Designing a minibinder against a DUF2249 domain-containing protein

The target is a DUF2249 domain-containing protein from Bacteroidota, possibly a single domain of it. Its site combines an N-terminal strand with helices bearing nonpolar side chains and several charged ones.

Target sequence: MLKIINTFEPIPLIGLLKKKGYGHWTAALGDTCYETYFFRQTKPTDDTASILAAPQAGEAGWEALLQQYQNGLQQLDVRALEMPQPMICILDALAQLPHGQALYVRHKRLPLYLLPELAQRGYAYRSREVSETEVHLLIFPN

Starting binder, 75 residues: GNSRRLRYRMIIFFDDGEVLTGEIDVPANDKKALVKKMSKVKKKVEKKYGGNPEIVDIVLAWLVAVYANFKKELQ

Structure prediction before any mutation:
Amino acid sequence: MLKIINTFEPIPLIGLLKKKGYGHWTAALGDTCYETYFFRQTKPTDDTASILAAPQAGEAGWEALLQQYQNGLQQLDVRALEMPQPMICILDALAQLPHGQALYVRHKRLPLYLLPELAQRGYAYRSREVSETEVHLLIFPN
Amino acid sequence: GNSRRLRYRMIIFFDDGEVLTGEIDVPANDKKALVKKMSKVKKKVEKKYGGNPEIVDIVLAWLVAVYANFKKELQ
Repeated sequence: MLKIINTFEPIPLIGLLKKKGYGHWTAALGDTCYETYFFRQTKPTDDTASILAAPQAGEAGWEALLQQYQNGLQQLDVRALEMPQPMICILDALAQLPHGQALYVRHKRLPLYLLPELAQRGYAYRSREVSETEVHLLIFPN
Repeated sequence: GNSRRLRYRMIIFFDDGEVLTGEIDVPANDKKALVKKMSKVKKKVEKKYGGNPEIVDIVLAWLVAVYANFKKELQ
């Protein structure tokens, strides 16, 4: 069981741990004080560790999305940056992203820890593994 | 203005009784101090738990939440 005490609601953390098979329970102790408990469920959701072959269908629409955003696609390369700079650069770029535009990110790996925050902000994403050390991440309004 | 401090605290209780704590305490509007402390937390966790990517990912997700809150508090 994990207990995490924050001075703010940890929605991105809850989302990440749900993907890893954790259940959660949250108690609000005050306006800026939340305690969230995580426990490992006895039956994790599916064999998602092997799902990489199945999400090949998740690349459907990659070229269509690139075409859709061809005149409003911002590019960002964070492969040379050390944590926490990749997450900061991506989040800052999204905050400055003009309405109707998308963000194309070159990253060393798929930043799983970031994806719940993208969803919280109303963004969808697609990813494509280019090599063992390069993943492209297309972030766009949902 | 915004010379107040922002405090972020994480406490993780593991099944074997071990406890991991993280704390970031910085002046509001001081992004450089925040980034420096985030980097220190990441380094400490990787030094102790770098062989367990689940624990590292939990801490990284906490750092995302910290940064998101910091930016919101500037508003």

The binder's first strand lies along the target's N-terminal strand. Its first helix meets the region around target Met83 and Ile88, while its second reaches target Phe8, Leu13, Met87 and Tyr113. Each design makes one or more swaps in the incumbent, the best binder so far. All structures and changes in binding here are computed, not measured.

1. What do valine in place of Ile12 and serine in place of Ala61 do to the strength of the complex? They are predicted to weaken it greatly. In the incumbent, strand residue Ile12 rests against target Ile4, and Ala61, on the second helix, meets target Leu13 and Leu16. The variant cannot be placed reliably. A hydroxyl among leucines may be costly, but the two swaps cannot be judged separately.

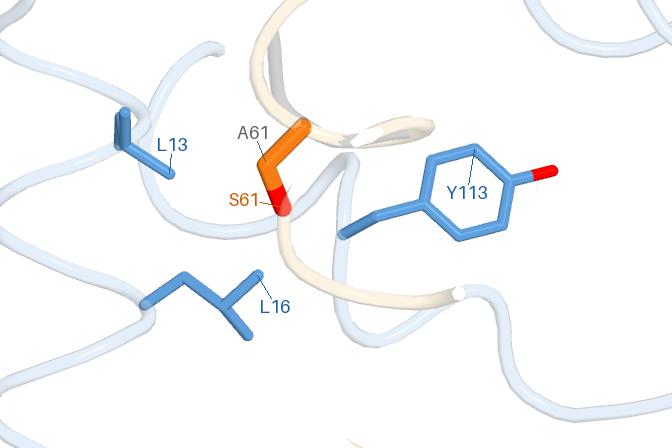
Serine (orange) in place of Ala61 (gray), overlaid on the earlier pose, with target Leu13, Leu16 and Tyr113 (blue). The close-ups each come from a single predicted structure, whose polar contacts are dashed; the text counts only contacts that most of the models share.

2. Are lysine in place of Arg7 and isoleucine in place of Leu60 a help, a hindrance, or neither? A large hindrance, by prediction. Arg7, on the strand, has a hydrogen bond to target Thr7 involving the backbone, and Leu60, on the second helix, touches target Met83 and Tyr113. Both swaps preserve chemical character, and without a trustworthy pose the contacts do not explain the drop.

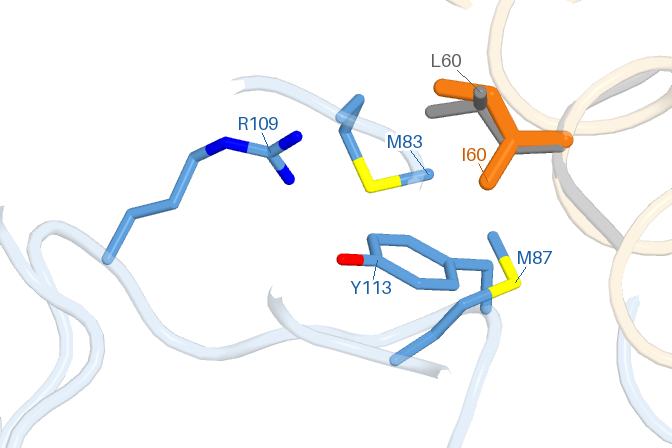
Isoleucine in place of Leu60, overlaid on the earlier pose, with target Met83, Met87, Arg109 and Tyr113.

3. Does glutamate in place of Ala68 give the target a stronger partner than the incumbent? No, a much weaker one is predicted. Ala68, on the second helix, only grazes target Glu117 and Arg121. The variant's placement is uncertain, but a longer, negative side chain might crowd this spot or repel the target's glutamate.

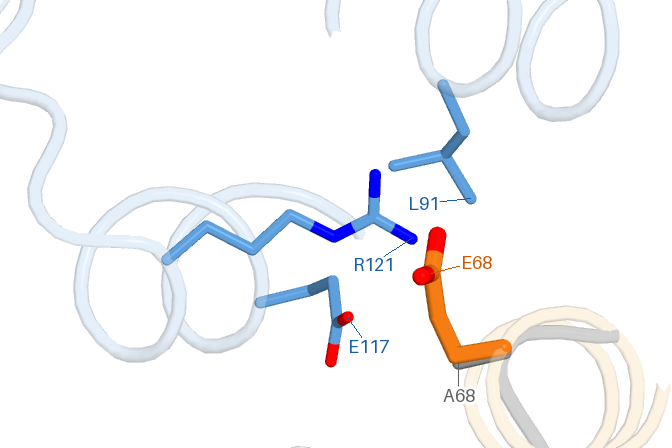
Glutamate in place of Ala68, overlaid on the earlier pose, with target Leu91, Glu117 and Arg121.

4. Does the design with leucine in place of Val66 bind less or more avidly? Less avidly, the prediction says. Val66, on the second helix, sits against target Phe8, and the variant yields no dependable pose. Since both side chains are nonpolar, leucine's size or shape is the likelier difficulty.

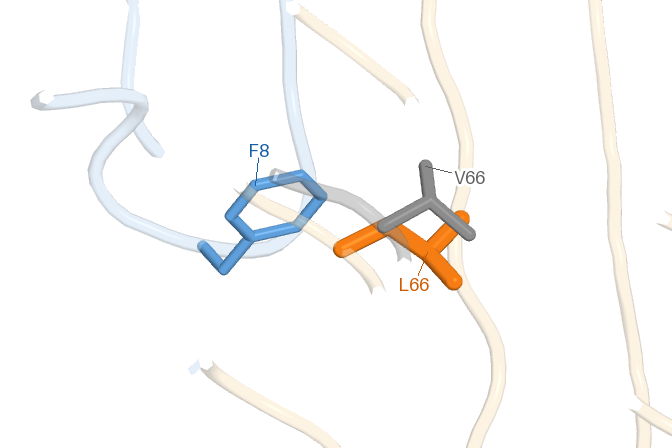
Leucine in place of Val66, with target Phe8.

5. Do arginine in place of Met38 and tyrosine in place of Ile58 help or harm? They harm predicted binding severely. Met38, on the first helix, covers target Pro84 and Ile88, while Ile58, on the second, meets target Leu13 and Leu17. Charge at the first nonpolar patch or bulk at the second could be responsible, though no reliable pose emerges to decide.

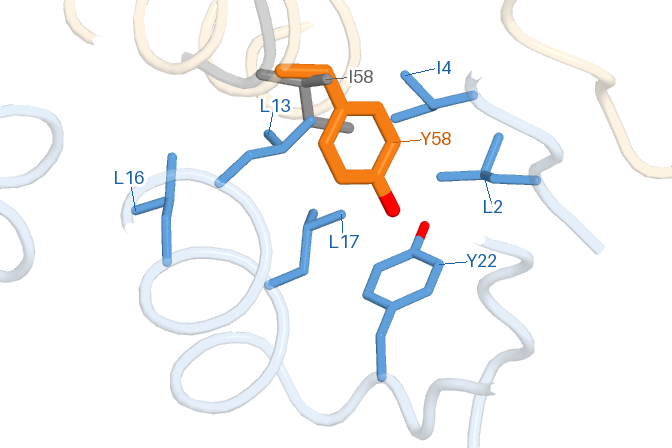
Tyrosine in place of Ile58, overlaid on the earlier pose, with target residues including Leu13, Leu17 and Tyr22.

6. What does serine in place of Arg9 do to the strength of the complex? Nothing notable is predicted. On the strand, Arg9 only brushes target Ile5 and Asn6, whereas serine pairs its backbone with target Thr7. Binder Trp62 gains contact with target Phe8, and binder Ile11 loses its packing against target Ile5. Backbone bonding needs no long side chain, which may explain the tolerance. The starting design remains the incumbent.

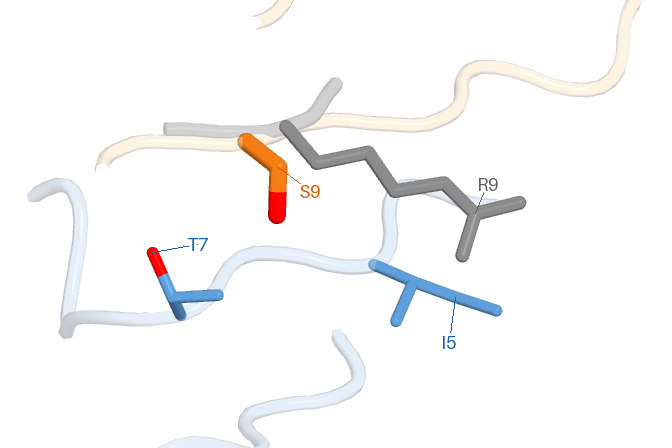
Serine in place of Arg9, with target Ile5 and Thr7.

7. What is your verdict on alanine in place of Ile58: a help, a hindrance, or neither? A help to predicted binding, and this design becomes the incumbent. Isoleucine reaches from the second helix to target Leu13 and Leu17, while alanine merely skims target Leu13 and Leu16. Giving up nonpolar contact usually costs something, so the contacts leave this gain unexplained.

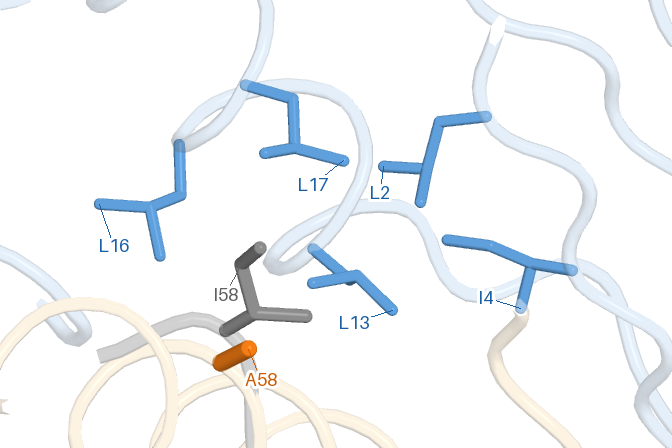
Alanine in place of Ile58, with target Leu2, Ile4, Leu13, Leu16 and Leu17.

8. Do glutamine in place of Met10 and tryptophan in place of Lys42 give the target a stronger partner? Yes, a stronger one is predicted, and both swaps carry forward. On the strand, Met10 hardly reaches target Ile5 and Asn6, whereas glutamine settles against target Ile4. On the first helix, tryptophan keeps lysine's contact with target Met83, and its broad ring may suit that methionine better, though neither swap is tested alone. Binder Phe13 gains target Ile5, and binder Asp57 gains target Leu16 while moving its salt bridge from target Arg109 to Lys20. Binder Arg7 and Trp62 lose their hydrogen bonds to target Thr7 and Asn6.

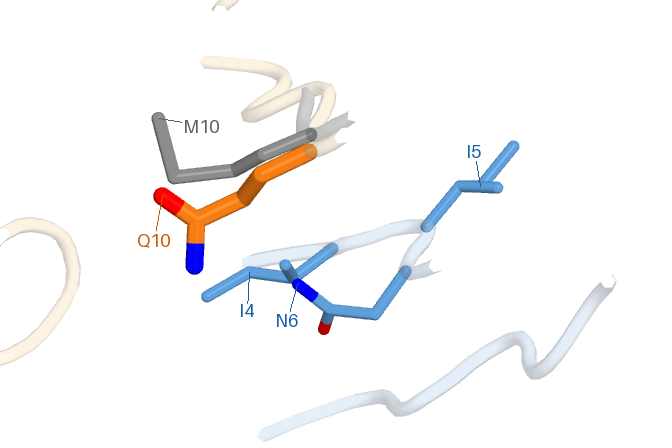
Glutamine in place of Met10, with target Ile4, Ile5 and Asn6.

9. With glutamate in place of Asp15, does the binder hold on less or more avidly? About equally, as modelled. Either acid in this loop forms a hydrogen bond with the backbone of target Met1. The longer glutamate also leans against that residue, apparently to little effect, and Asp15 stays.

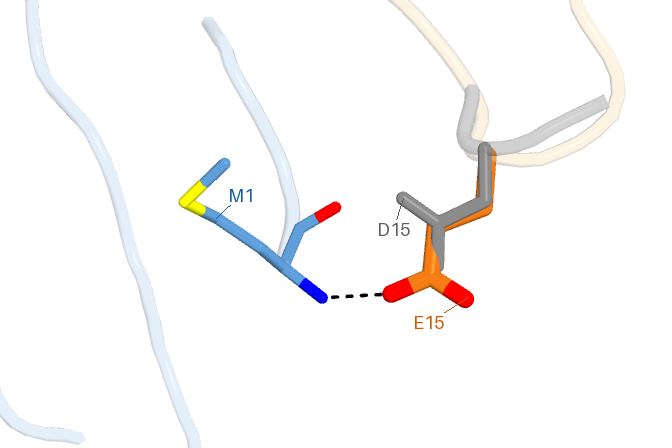
Glutamate in place of Asp15, with target Met1.

10. Does phenylalanine in place of Tyr8 help or harm binding? Neither, really, in the prediction. Both rings lie against target Phe8 from the binder's strand, suggesting that tyrosine's hydroxyl contributes little. The incumbent stands.

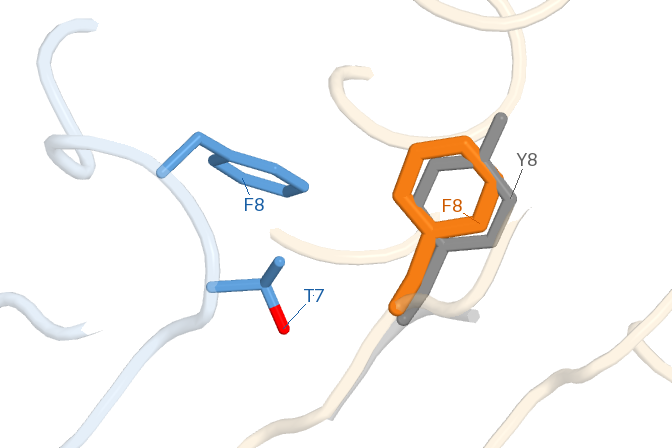
Phenylalanine in place of binder Tyr8, with target Thr7 and Phe8.

11. What do valine in place of Ile12 and phenylalanine in place of Ser39 do to the complex? Its predicted strength hardly moves, and neither is kept. On the strand, valine retains target Ile4 but loses Leu2. On the first helix, serine's faint contact with target Met83 and Pro84 gives way to a ring against target Glu82 and Pro84. Binder Ala61 and Ala65 gain target Pro12, while binder Ala58 loses target Leu13. Gains and losses may cancel.

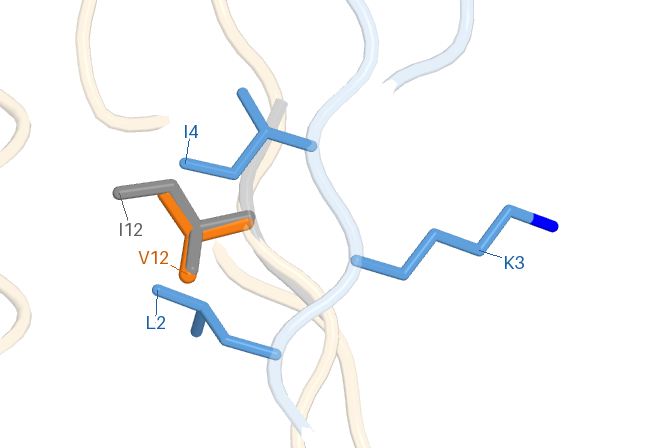
Valine in place of Ile12, with target Leu2, Lys3 and Ile4.

12. Would you call threonine in place of Val35 and asparagine in place of Tyr67 a help, a hindrance, or neither? A major hindrance to computed binding. On the first helix, position 35 exchanges target Ile88 for Gln85. On the second, asparagine keeps tyrosine's contact with target Ile88 and hydrogen bond to Asp92, but no longer lies against target Leu91 or Asp92. Binder Lys31 also loses its salt bridge to target Asp92. New contacts, including binder Trp42 with target Tyr113, do not compensate. This patch probably needs nonpolar coverage that the polar pair cannot supply.

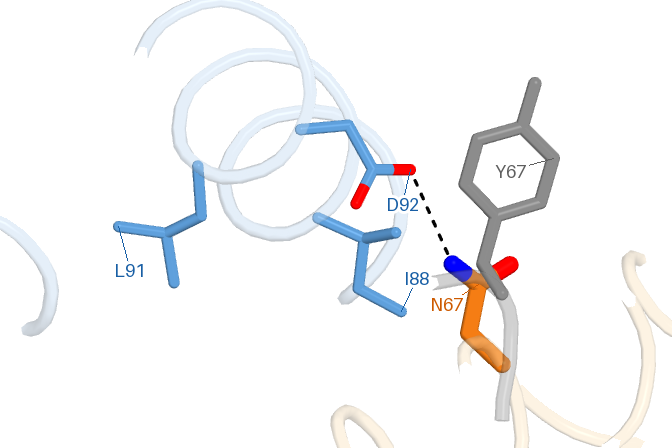
Asparagine in place of Tyr67, with target Ile88, Leu91 and Asp92.

13. Does methionine in place of Phe13 give the target a stronger partner? No, an equivalent one is expected, so Phe13 stays. This strand position keeps its backbone pairing and side-chain contact with target Lys3. It lets go of target Ile5, but binder Ile11 picks up that contact, perhaps making up the difference.

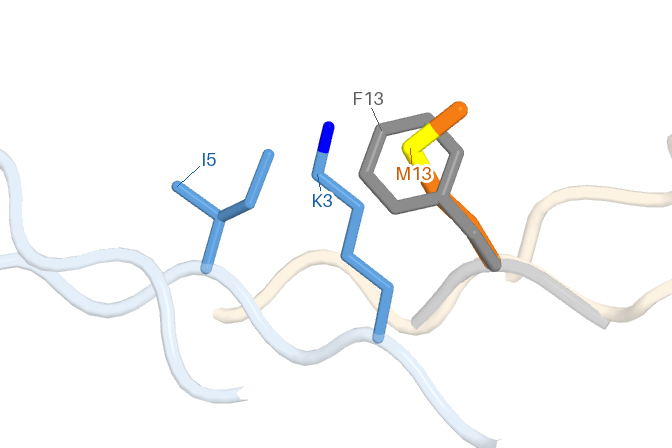
Methionine in place of Phe13, with target Lys3 and Ile5.

14. Does the design with glutamate in place of Ile11 bind less or more avidly? About as avidly, by computation, and it is not adopted. Both residues pair with target Ile5 backbone to backbone, and binder Gln10 gains a hydrogen bond to target Asn6. A strand position that works mainly through its backbone can plausibly accept even a new charge.

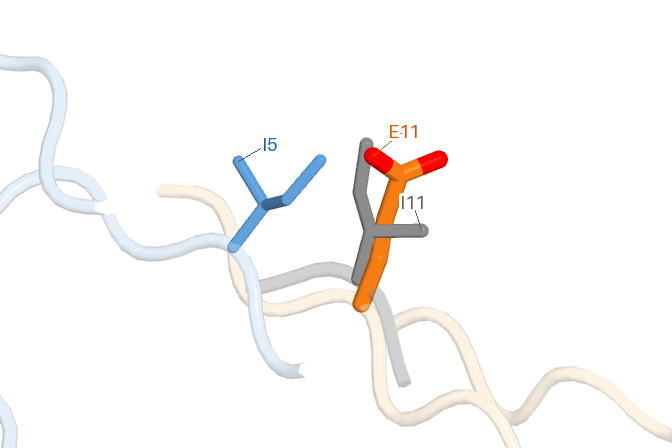
Glutamate in place of Ile11, with target Ile5.

15. Does isoleucine in place of Ala58 help or harm? It helps predicted binding, making a new incumbent. Alanine touches target Leu13, and the restored isoleucine reaches Leu17 as well. Binder Gln10 bonds to target Asn6 and binder Leu60 gains target Met87, while binder Asp57 and Trp62 lose target Leu16 and Phe8, respectively. Fuller packing cannot be the whole explanation, because the opposite swap is favored in design 7. The preference may depend on Gln10 and Trp42, now present in the binder.

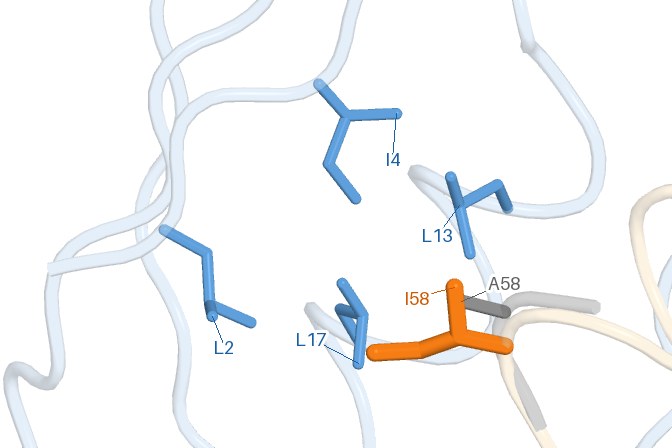
Isoleucine in place of Ala58, with target Leu2, Ile4, Leu13 and Leu17.

16. What do aspartate in place of Glu54 and glycine in place of Leu60 do to the strength of the complex? Nothing notable, as predicted, and neither second-helix swap is kept. Aspartate preserves the hydrogen bond to target Tyr22 and salt bridge to Arg40, and adds a bridge to target Lys20. Glycine gives up most of leucine's contact with target Met83, Met87 and Tyr113. The added bridge and new contacts elsewhere, such as binder Ile58 with target Ile4, may offset that loss.

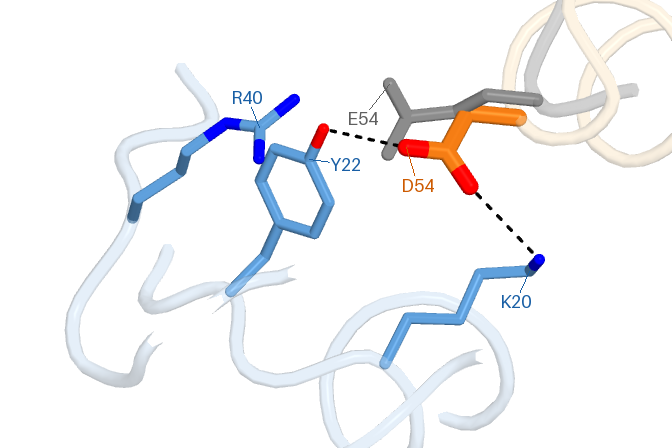
Aspartate in place of Glu54, with target Lys20, Tyr22 and Arg40.

17. Is tyrosine in place of Phe13 a help, a hindrance, or neither? Neither, according to the prediction, so the incumbent holds. Both strand residues pair with the backbone of target Lys3 and rest against target Lys3 and Ile5. The added hydroxyl appears to find no partner.

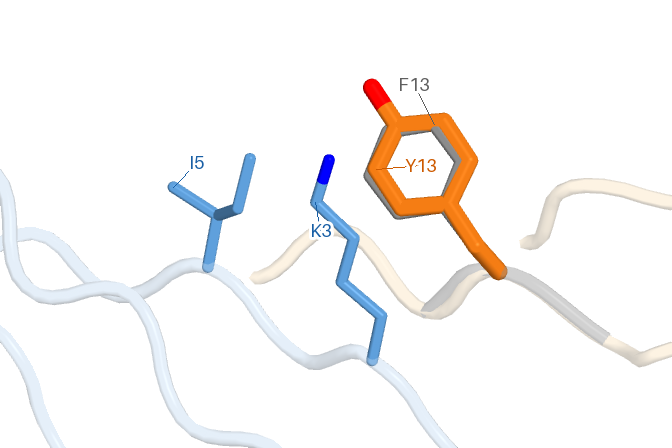
Tyrosine in place of Phe13, with target Lys3 and Ile5.

18. Do phenylalanine in place of Leu60 and tyrosine in place of Ala61 give the target a stronger partner? No, a far weaker one is predicted. On the second helix, position 60 keeps target Met83 and Tyr113 but loses Met87, and position 61 keeps target Leu13 while trading Tyr113 for Pro12. Binder Gln10 loses its bond to target Asn6. Adjacent rings may be too bulky for the helix to sit well, though neither can be blamed alone.

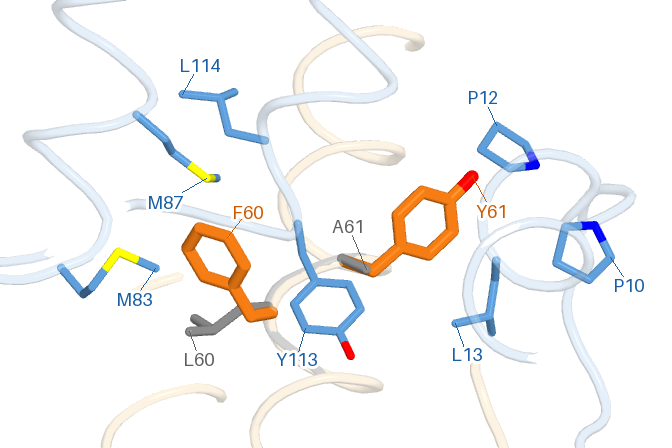
Phenylalanine in place of Leu60 and tyrosine in place of Ala61, with target residues including Pro12, Leu13, Met83, Met87 and Tyr113.

The best overall is design 15, which has a confidently modelled interface and is predicted to bind far better than the start. With position 58 restored, it differs only by glutamine in place of Met10 and tryptophan in place of Lys42.

Final binder: GNSRRLRYRQIIFFDDGEVLTGEIDVPANDKKALVKKMSKVWKKVEKKYGGNPEIVDIVLAWLVAVYANFKKELQ

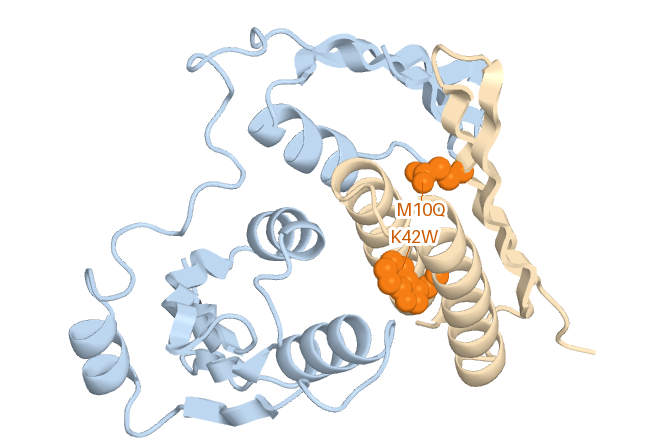
The final complex, with the target pale blue, the binder pale orange and the side chains that differ from the start as orange spheres.

The predictions favor a binder that pairs a strand with the target's own and covers the neighboring nonpolar surface with helices. Binder positions 9, 11 and 13 bond through their backbones to target Thr7, Ile5 and Lys3, and tolerate the side chains tried. Tyrosine or phenylalanine serves at binder position 8, and either acid at 15. Binder Gln10, beside target Ile4 and Asn6, and Trp42, against target Met83, are favored as a pair.

On the helices, the favored binder places nonpolar Val35, Met38, Leu63 and Val64, along with the ring of Tyr67, around target Met87 and Ile88. Binder Ile58 covers target Leu13 and Leu17, though its advantage over alanine appears to depend on context. Charges are matched: binder Lys31 with target Asp92, and acids at binder positions 54 and 57 with target Arg40 and Lys20.

The predictions also favor keeping binder Ala61, Val66 and Ala68 compact and nonpolar. Leucine at 66 and glutamate at 68 are each disfavored alone. The other warnings apply to pairs: polar replacements at 35 and 67, rings at 60 and 61, arginine at 38 with tyrosine at 58, valine at 12 with serine at 61, and even the conservative lysine at 7 with isoleucine at 60.